How can a small protein grip a surface that mixes charges, greasy side chains and exposed backbone, when every polar group it covers must give up water? That is the problem posed by our target, a GAF domain-containing protein from Rhodobacterales. Every structure and binding change here is a computed prediction, unconfirmed by measurement.

Target: MFFADLHEDVGGRLFTITVLDRQAGLARRVYSSDPEAYPVSGTKPMAQGAWTQMVIDRGETFVANTVAEFAIYFADHALIESLGCKSALNMPILNDEQVIGTVNVLDEEHYFSPDRVRICQSAIRHRHKELIAVLQALAP

Starting 91-residue minibinder: MLSEEDREILAEFLYRINREGMTDEEKVAFMREHAGVFRAIAAAYGVSYEELLTDKQVQARVLMRLTNELFPFGGSPDDDEEYDRLFARYR

A model of the two together, with the target as the first chain:
Amino acid sequence: MFFADLHEDVGGRLFTITVLDRQAGLARRVYSSDPEAYPVSGTKPMAQGAWTQMVIDRGETFVANTVAEFAIYFADHALIESLGCKSALNMPILNDEQVIGTVNVLDEEHYFSPDRVRICQSAIRHRHKELIAVLQALAP
Amino acid sequence: MLSEEDREILAEFLYRINREGMTDEEKVAFMREHAGVFRAIAAAYGVSYEELLTDKQVQARVLMRLTNELFPFGGSPDDDEEYDRLFARYR
Repeated sequence: MFFADLHEDVGGRLFTITVLDRQAGLARRVYSSDPEAYPVSGTKPMAQGAWTQMVIDRGETFVANTVAEFAIYFADHALIESLGCKSALNMPILNDEQVIGTVNVLDEEHYFSPDRVRICQSAIRHRHKELIAVLQALAP
Repeated sequence: MLSEEDREILAEFLYRINREGMTDEEKVAFMREHAGVFRAIAAAYGVSYEELLTDKQVQARVLMRLTNELFPFGGSPDDDEEYDRLFARYR
């Protein structure tokens, strides 16, 4: 469907999409390319900290190309590494200058070169209107 | 399905894996020490207990799913207050 097509355009070994409920302070995974490890279920509190300030508050893309880099931010970093993933990309999805969700990708060490990040960001921009419409239909 | 005691065991395991680090041998030892819990987990996720102990991919996928379903983190490891709050909930 749409998210699977977006994953194909963006690339990445493991691909998820999160929608934010800012009123409730919650985040919800709405798509997972590996639902056995990352199920589409439940909600979790929105994180507090440097990652949230960067990605959610400022709308900036987060890139980490080693486990050591993302271990600072991700509580489950050791489990991520055990899945064979050693790099991470989180791209905020903006609607009217406000982040409404994220596209999240995990891959092998050093996967997210500057050129790779530009390709991923371009894929999101190409589908921006449709992505917004789909996420608004899934918002709580 | 999981008792409060069982959830505390799992919270300790995930805390040690992510905050302290555990070798493969230490993970196996922990799971054998708490075999009742991990046999139930293996059955719930359709894998054998031996696979859970010895197959690193099966182990990773099961533990990640447990984290995502039962112990959602509200923050990152650099936010010790949120991490401690989550862990204390299962103590």

Each candidate is compared with the reference, the best design so far. Residues are the binder's unless marked as the target's.

## Positions 65 and 78

How would lysine in place of Arg65 and glutamate in place of Asp78 change engagement with the target?

Result: Predicted engagement weakens. Arg65 forms a salt bridge with target Glu36, while Asp78 only grazes the surface. Both charges survive, yet the candidate cannot be placed reliably, leaving the cause unclear.

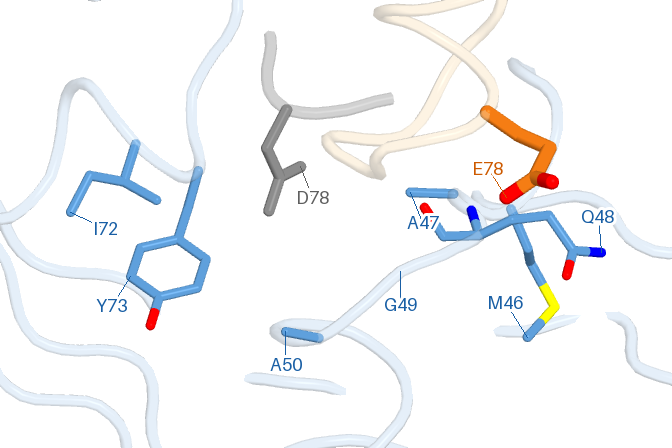
Glutamate (new, orange) in place of Asp78 (old, gray), overlaid on the earlier pose near target Ala50 and Tyr73 (blue). The close-ups each come from a single predicted structure, whose polar contacts are dashed; the description keeps to bonds found in a majority of the models.

## Positions 63, 64 and 75

Do valine in place of Leu63, phenylalanine in place of Met64 and isoleucine in place of Gly75 weaken or strengthen binding?

Result: They greatly weaken predicted binding, and no dependable pose emerges. Met64, on helix 5, nestles among target Ala37, Tyr38, Leu79, Ile80 and Leu83. A rigid ring may fit poorly there, though any of the three mutations could be responsible.

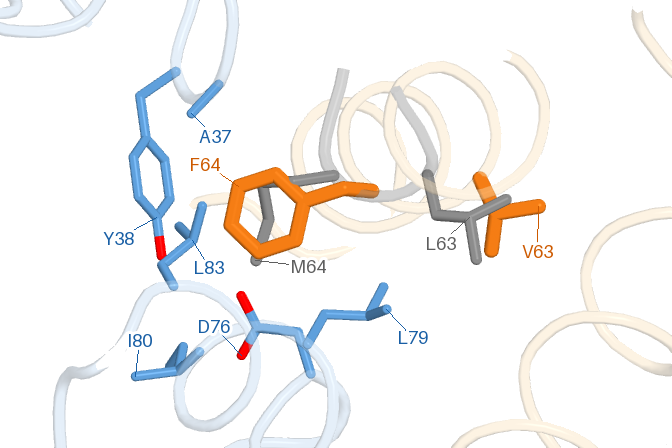
Phenylalanine in place of Met64 and valine in place of Leu63, near target Tyr38 and Leu79.

## Position 18

Can you say whether serine in place of Asn18 raises binding?

Result: It doesn't; predicted binding falls. Asn18, on helix 1, hydrogen-bonds to the backbone of target Ala78. Serine may be too short to reach, but its placement is uncertain.

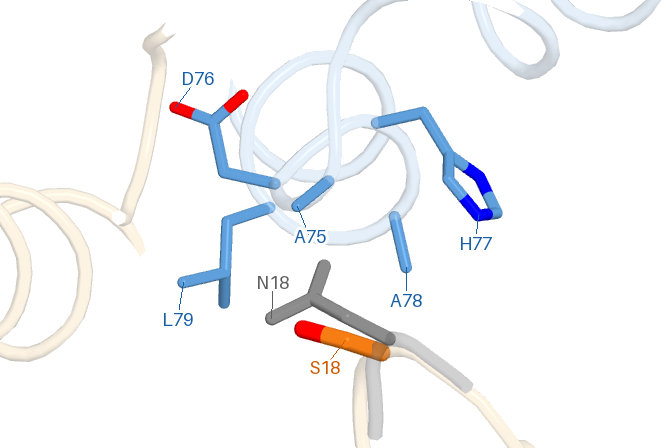
Serine in place of Asn18, near target His77 and Ala78.

## Positions 18 and 67

Would glutamate in place of Asn18 and phenylalanine in place of Thr67 count as affinity-maturing?

Result: Yes, predicted affinity improves. Glu18 hydrogen-bonds to the backbone of target His77, Ala78 and Leu79, at a helix start, where free amides typically welcome a carboxylate. Phe67 rests against target Ala75, Asp76 and Leu79, where threonine made little contact. Either could help, and both enter the reference.

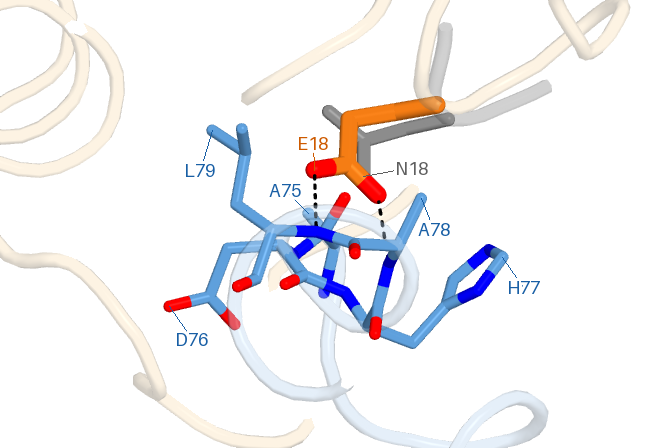
Glutamate in place of Asn18, near target His77, Ala78 and Leu79.

## Positions 73, 76 and 80

Do glycine in place of Phe73, glycine in place of Ser76 and histidine in place of Asp80 make the binder less effective?

Result: No, it is predicted to bind far more effectively. The glycines give up side-chain packing, but neighboring Gly74 gains a hydrogen bond to target Lys44. Where Asp80 hardly engaged, His80 bonds to the backbone of target Ala71 and Ile72 and lies against target Tyr73, Phe74 and Ala75. A more flexible loop may permit this fit. All three mutations carry forward.

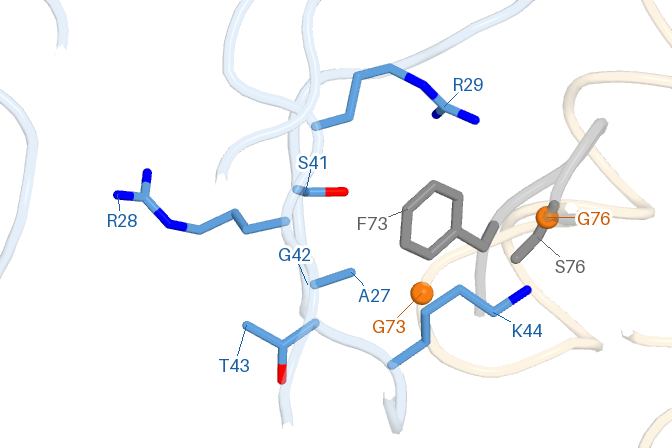
Glycines in place of Phe73 and Ser76, near target Arg29 and Lys44.

## Positions 18, 19 and 68

With valine in place of Glu18, lysine in place of Arg19 and glutamine in place of Asn68, is this candidate a gain, a loss or neutral?

Result: A large predicted loss. Valine cannot make glutamate's side-chain hydrogen bonds, and Gln68 loses asparagine's bonds to target Arg29 and Ala37. Lys19 finds no lasting partner. The missing bonds plausibly account for the decline.

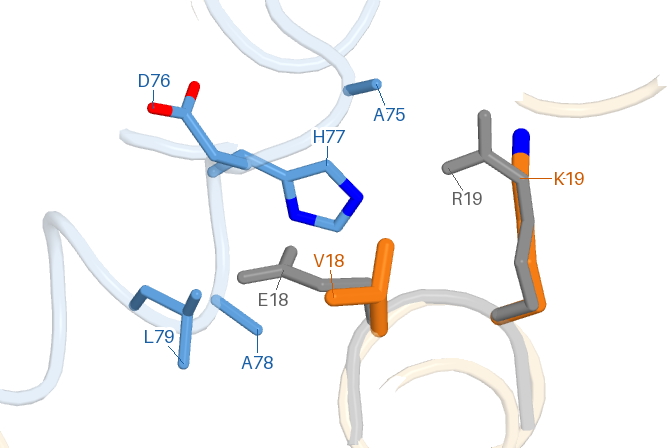
Valine in place of Glu18 and lysine in place of Arg19, near target Ala75 through Leu79.

## Position 13

How would alanine in place of Phe13 change engagement?

Result: Modelled engagement weakens. Neither residue keeps contact with the target, so the interface offers no explanation. Perhaps the ring supports the binder's fold.

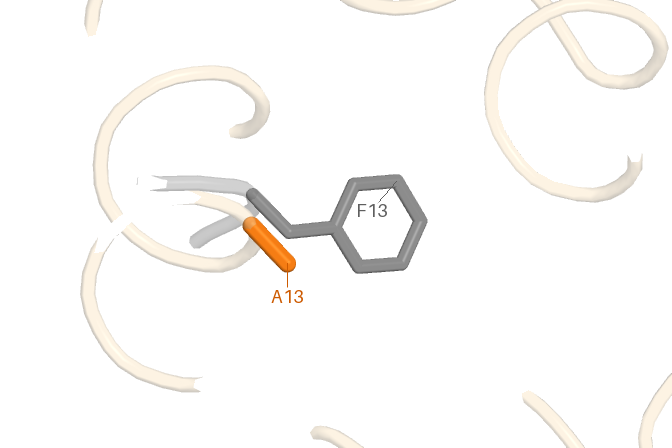
Alanine in place of Phe13, with no target residue close enough to draw.

## Position 79

Does proline in place of Asp79 weaken or strengthen binding?

Result: It weakens predicted binding. Proline removes a negative charge near target Asp76 and meets target Trp51, but the loop loses hydrogen bonds to target Ala75 and Lys44. Those may matter more than relieving repulsion.

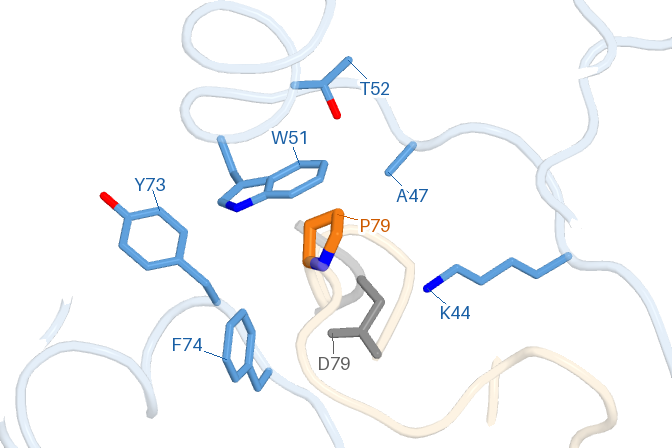
Proline in place of Asp79, with the old binder overlaid on the new pose, near target Lys44 and Trp51.

## Positions 65 and 83

Do leucine in place of Arg65 and lysine in place of Tyr83 raise binding?

Result: They don't; predicted binding drops sharply, with no trustworthy pose. Arg65 bonds to the backbone of target Glu36, which leucine's side chain cannot do, and Tyr83 covers target Ala75, an unlikely partner for a charge. Either mutation could hurt.

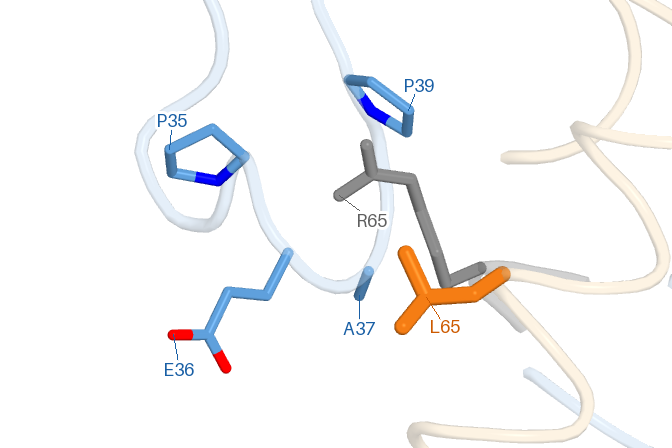
Leucine in place of Arg65, near target Glu36 and Pro39.

## Positions 64, 67 and 79

Would alanine in place of Met64, tyrosine in place of Phe67 and leucine in place of Asp79 mature affinity?

Result: No, computed affinity erodes. Tyr67 keeps the ring's contacts, but Ala64 falls short of target Tyr38, Ile80 and Leu83, and the new leucine loses the bond to target Ala75. An underfilled hydrophobic patch probably contributes.

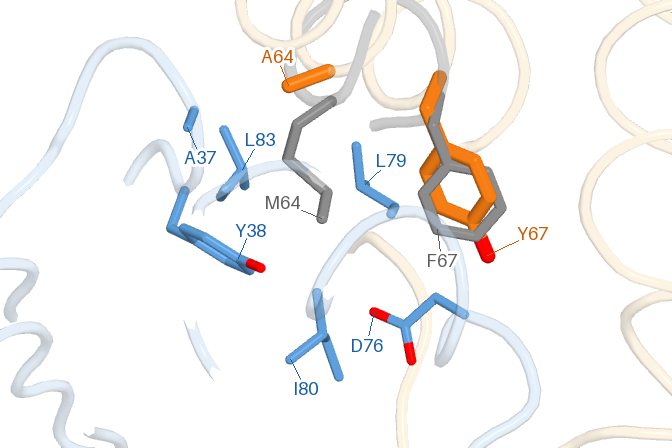
Alanine in place of Met64 and tyrosine in place of Phe67, near target Tyr38 and Leu79.

## Positions 18 and 64

Do asparagine in place of Glu18 and serine in place of Met64 make the binder less effective?

Result: Yes, far less effective in the prediction. Asparagine keeps only part of glutamate's bonding. Serine bonds to the backbone of target Ala37 but abandons methionine's packing, so two anchors seem to suffer together.

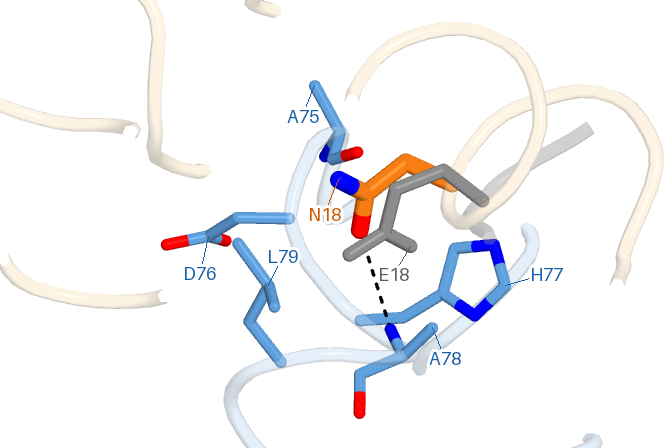
Asparagine in place of Glu18, near target His77, Ala78 and Leu79.

## Position 18 again

Is isoleucine in place of Glu18 a gain, a loss or neutral?

Result: A predicted loss. Isoleucine touches target Leu79 but forfeits the hydrogen bonds to the target's backbone. This lone mutation suggests that greasy contact cannot replace them.

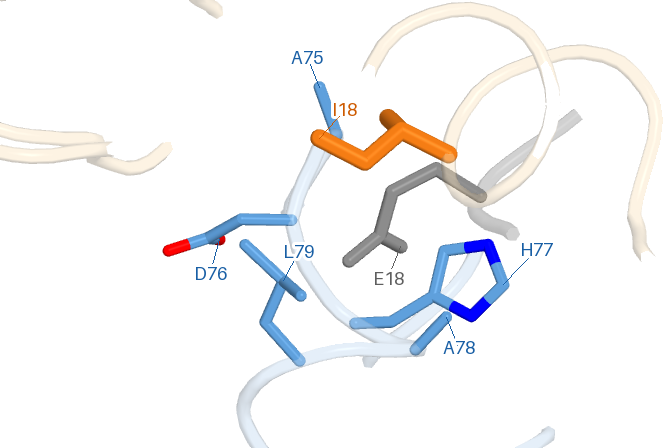
Isoleucine in place of Glu18, near target Ala78 and Leu79.

## Positions 61, 67 and 78

How would leucine in place of Arg61, histidine in place of Phe67 and alanine in place of Asp78 change engagement?

Result: Predicted engagement weakens greatly, and the pose is unresolved. In the reference, Arg61 pairs with target Asp34 and Glu36, Phe67 covers target Leu79, and Asp78 now hydrogen-bonds to target Gly49, Trp51 and Thr52. All three interactions are at risk, so we cannot apportion blame.

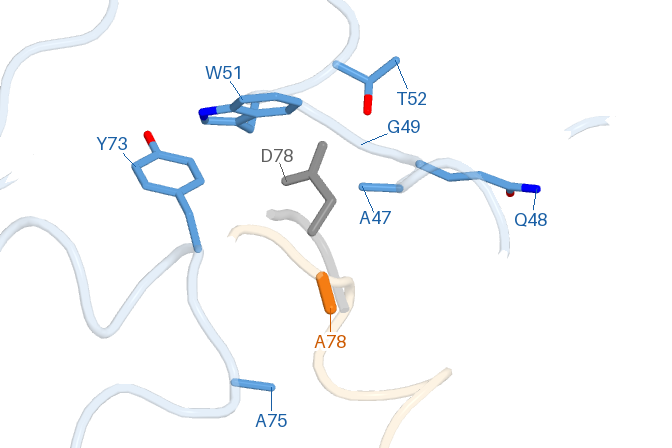
Alanine in place of Asp78, near target Gly49, Trp51 and Thr52.

## Position 64

Does aspartate in place of Met64 weaken or strengthen binding?

Result: It weakens predicted binding severely. No reliable complex emerges, but burying a charge where methionine meets target Leu79, Ile80 and Leu83 is probably costly.

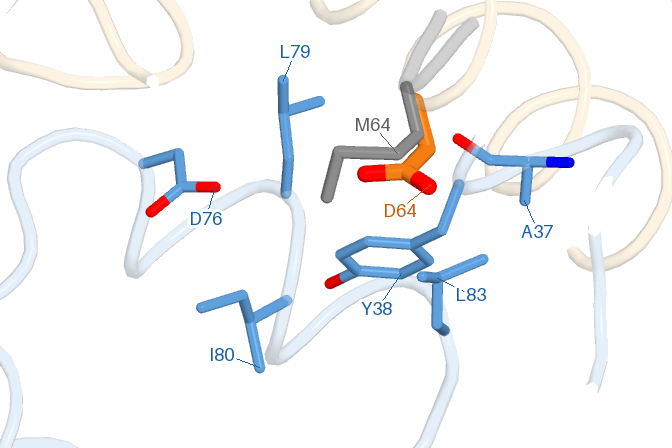
Aspartate in place of Met64, overlaid on the earlier pose near target Tyr38, Ile80 and Leu83.

## Positions 63, 68 and 83

Can you say whether alanine in place of Leu63, glutamine in place of Asn68 and arginine in place of Tyr83 raise binding?

Result: They don't; expected binding falls steeply, without a clear pose. Leu63 only brushes the target, so suspicion leans toward disturbing Asn68's hydrogen bonds or putting a charge against target Ala75.

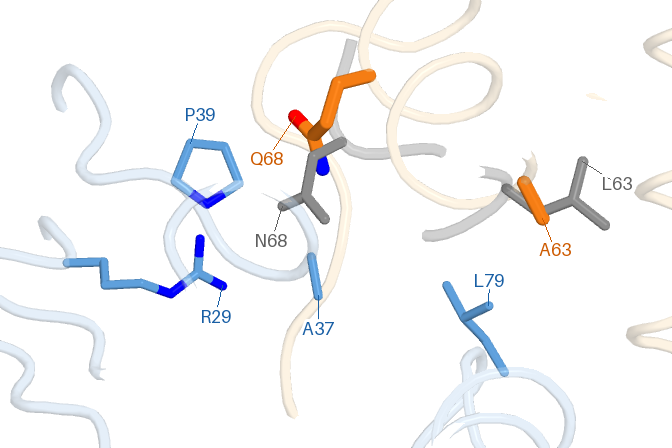
Glutamine in place of Asn68 and alanine in place of Leu63, near target Arg29 and Leu79.

## Position 19

Would glutamine in place of Arg19 be affinity-maturing?

Result: No, predicted affinity erodes badly. Both residues merely skim target Ala75, so the contacts do not explain the loss.

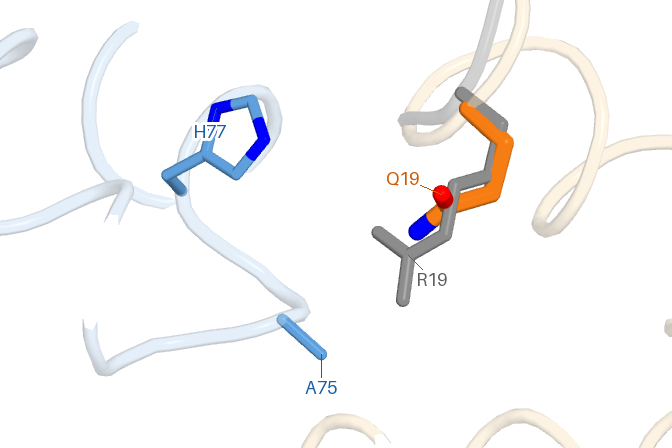
Glutamine in place of Arg19, near target Ala75 and His77.

## Position 83

Does phenylalanine in place of Tyr83 make the binder less effective?

Result: No, it is predicted to bind more effectively. Both rings reach from helix 6 to target Ala75, and shedding the hydroxyl may suit that nonpolar contact. Elsewhere, Gly73 gains a hydrogen bond to target Ser41 while Asn68 loses one to target Ala37. Phe83 joins the reference.

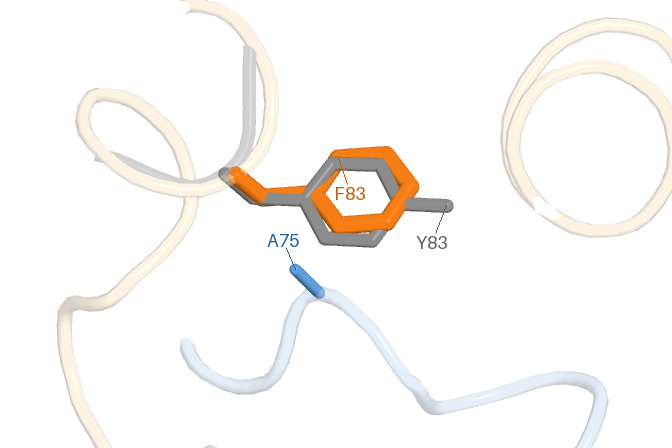
Phenylalanine in place of Tyr83, near target Ala75.

## Positions 17 and 78

With tryptophan in place of Ile17 and isoleucine in place of Asp78, is this candidate a gain, a loss or neutral?

Result: A large predicted loss. Trp17 adds packing and a hydrogen bond to target Ser82, but Ile78 loses aspartate's bonds to target Gly49, Trp51 and Thr52. That network seems to outweigh the added contact.

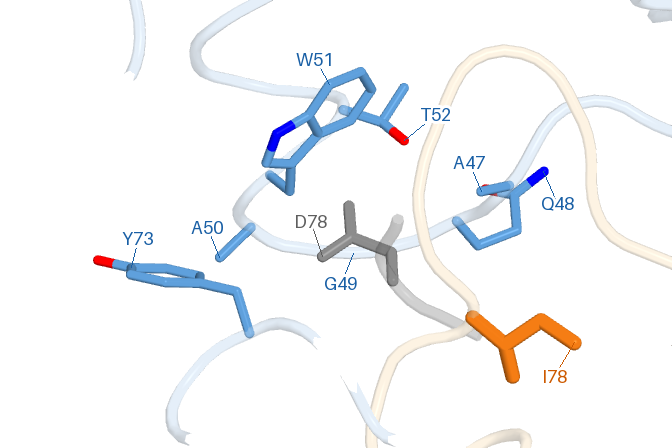
Isoleucine in place of Asp78, near target Gly49, Trp51 and Thr52.

## What the target wants

The best design carries Glu18, Phe67, Gly73, Gly76, His80 and Phe83, and is predicted to bind far better than the start.

Its sequence: MLSEEDREILAEFLYRIEREGMTDEEKVAFMREHAGVFRAIAAAYGVSYEELLTDKQVQARVLMRLFNELFPGGGGPDDHEEFDRLFARYR

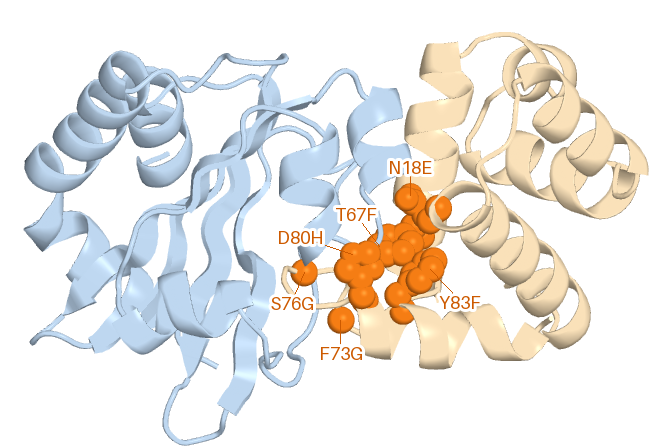
The final complex, target pale blue and binder pale orange, with side chains changed from the start as orange spheres.

The predictions favor polar groups that satisfy the target's exposed backbone: Glu18 at target His77 through Leu79, Asp78 at target Gly49, Trp51 and Thr52, and His80 at target Ala71 and Ile72, alongside a glycine-rich binder loop. They also favor flexible, nonpolar Met64 in the hydrophobic patch, phenylalanines at 67 and 83, Arg61 and Arg65 by the target's acidic loop, and Asn68 against target Arg29. Several of these preferences rest only on combined mutations.

They disfavor small or charged residues at 64, greasy replacements for the carboxylates at 18 and 78, and proline at 79. They also favor keeping Phe13 and Arg19, although neither makes much contact with the target.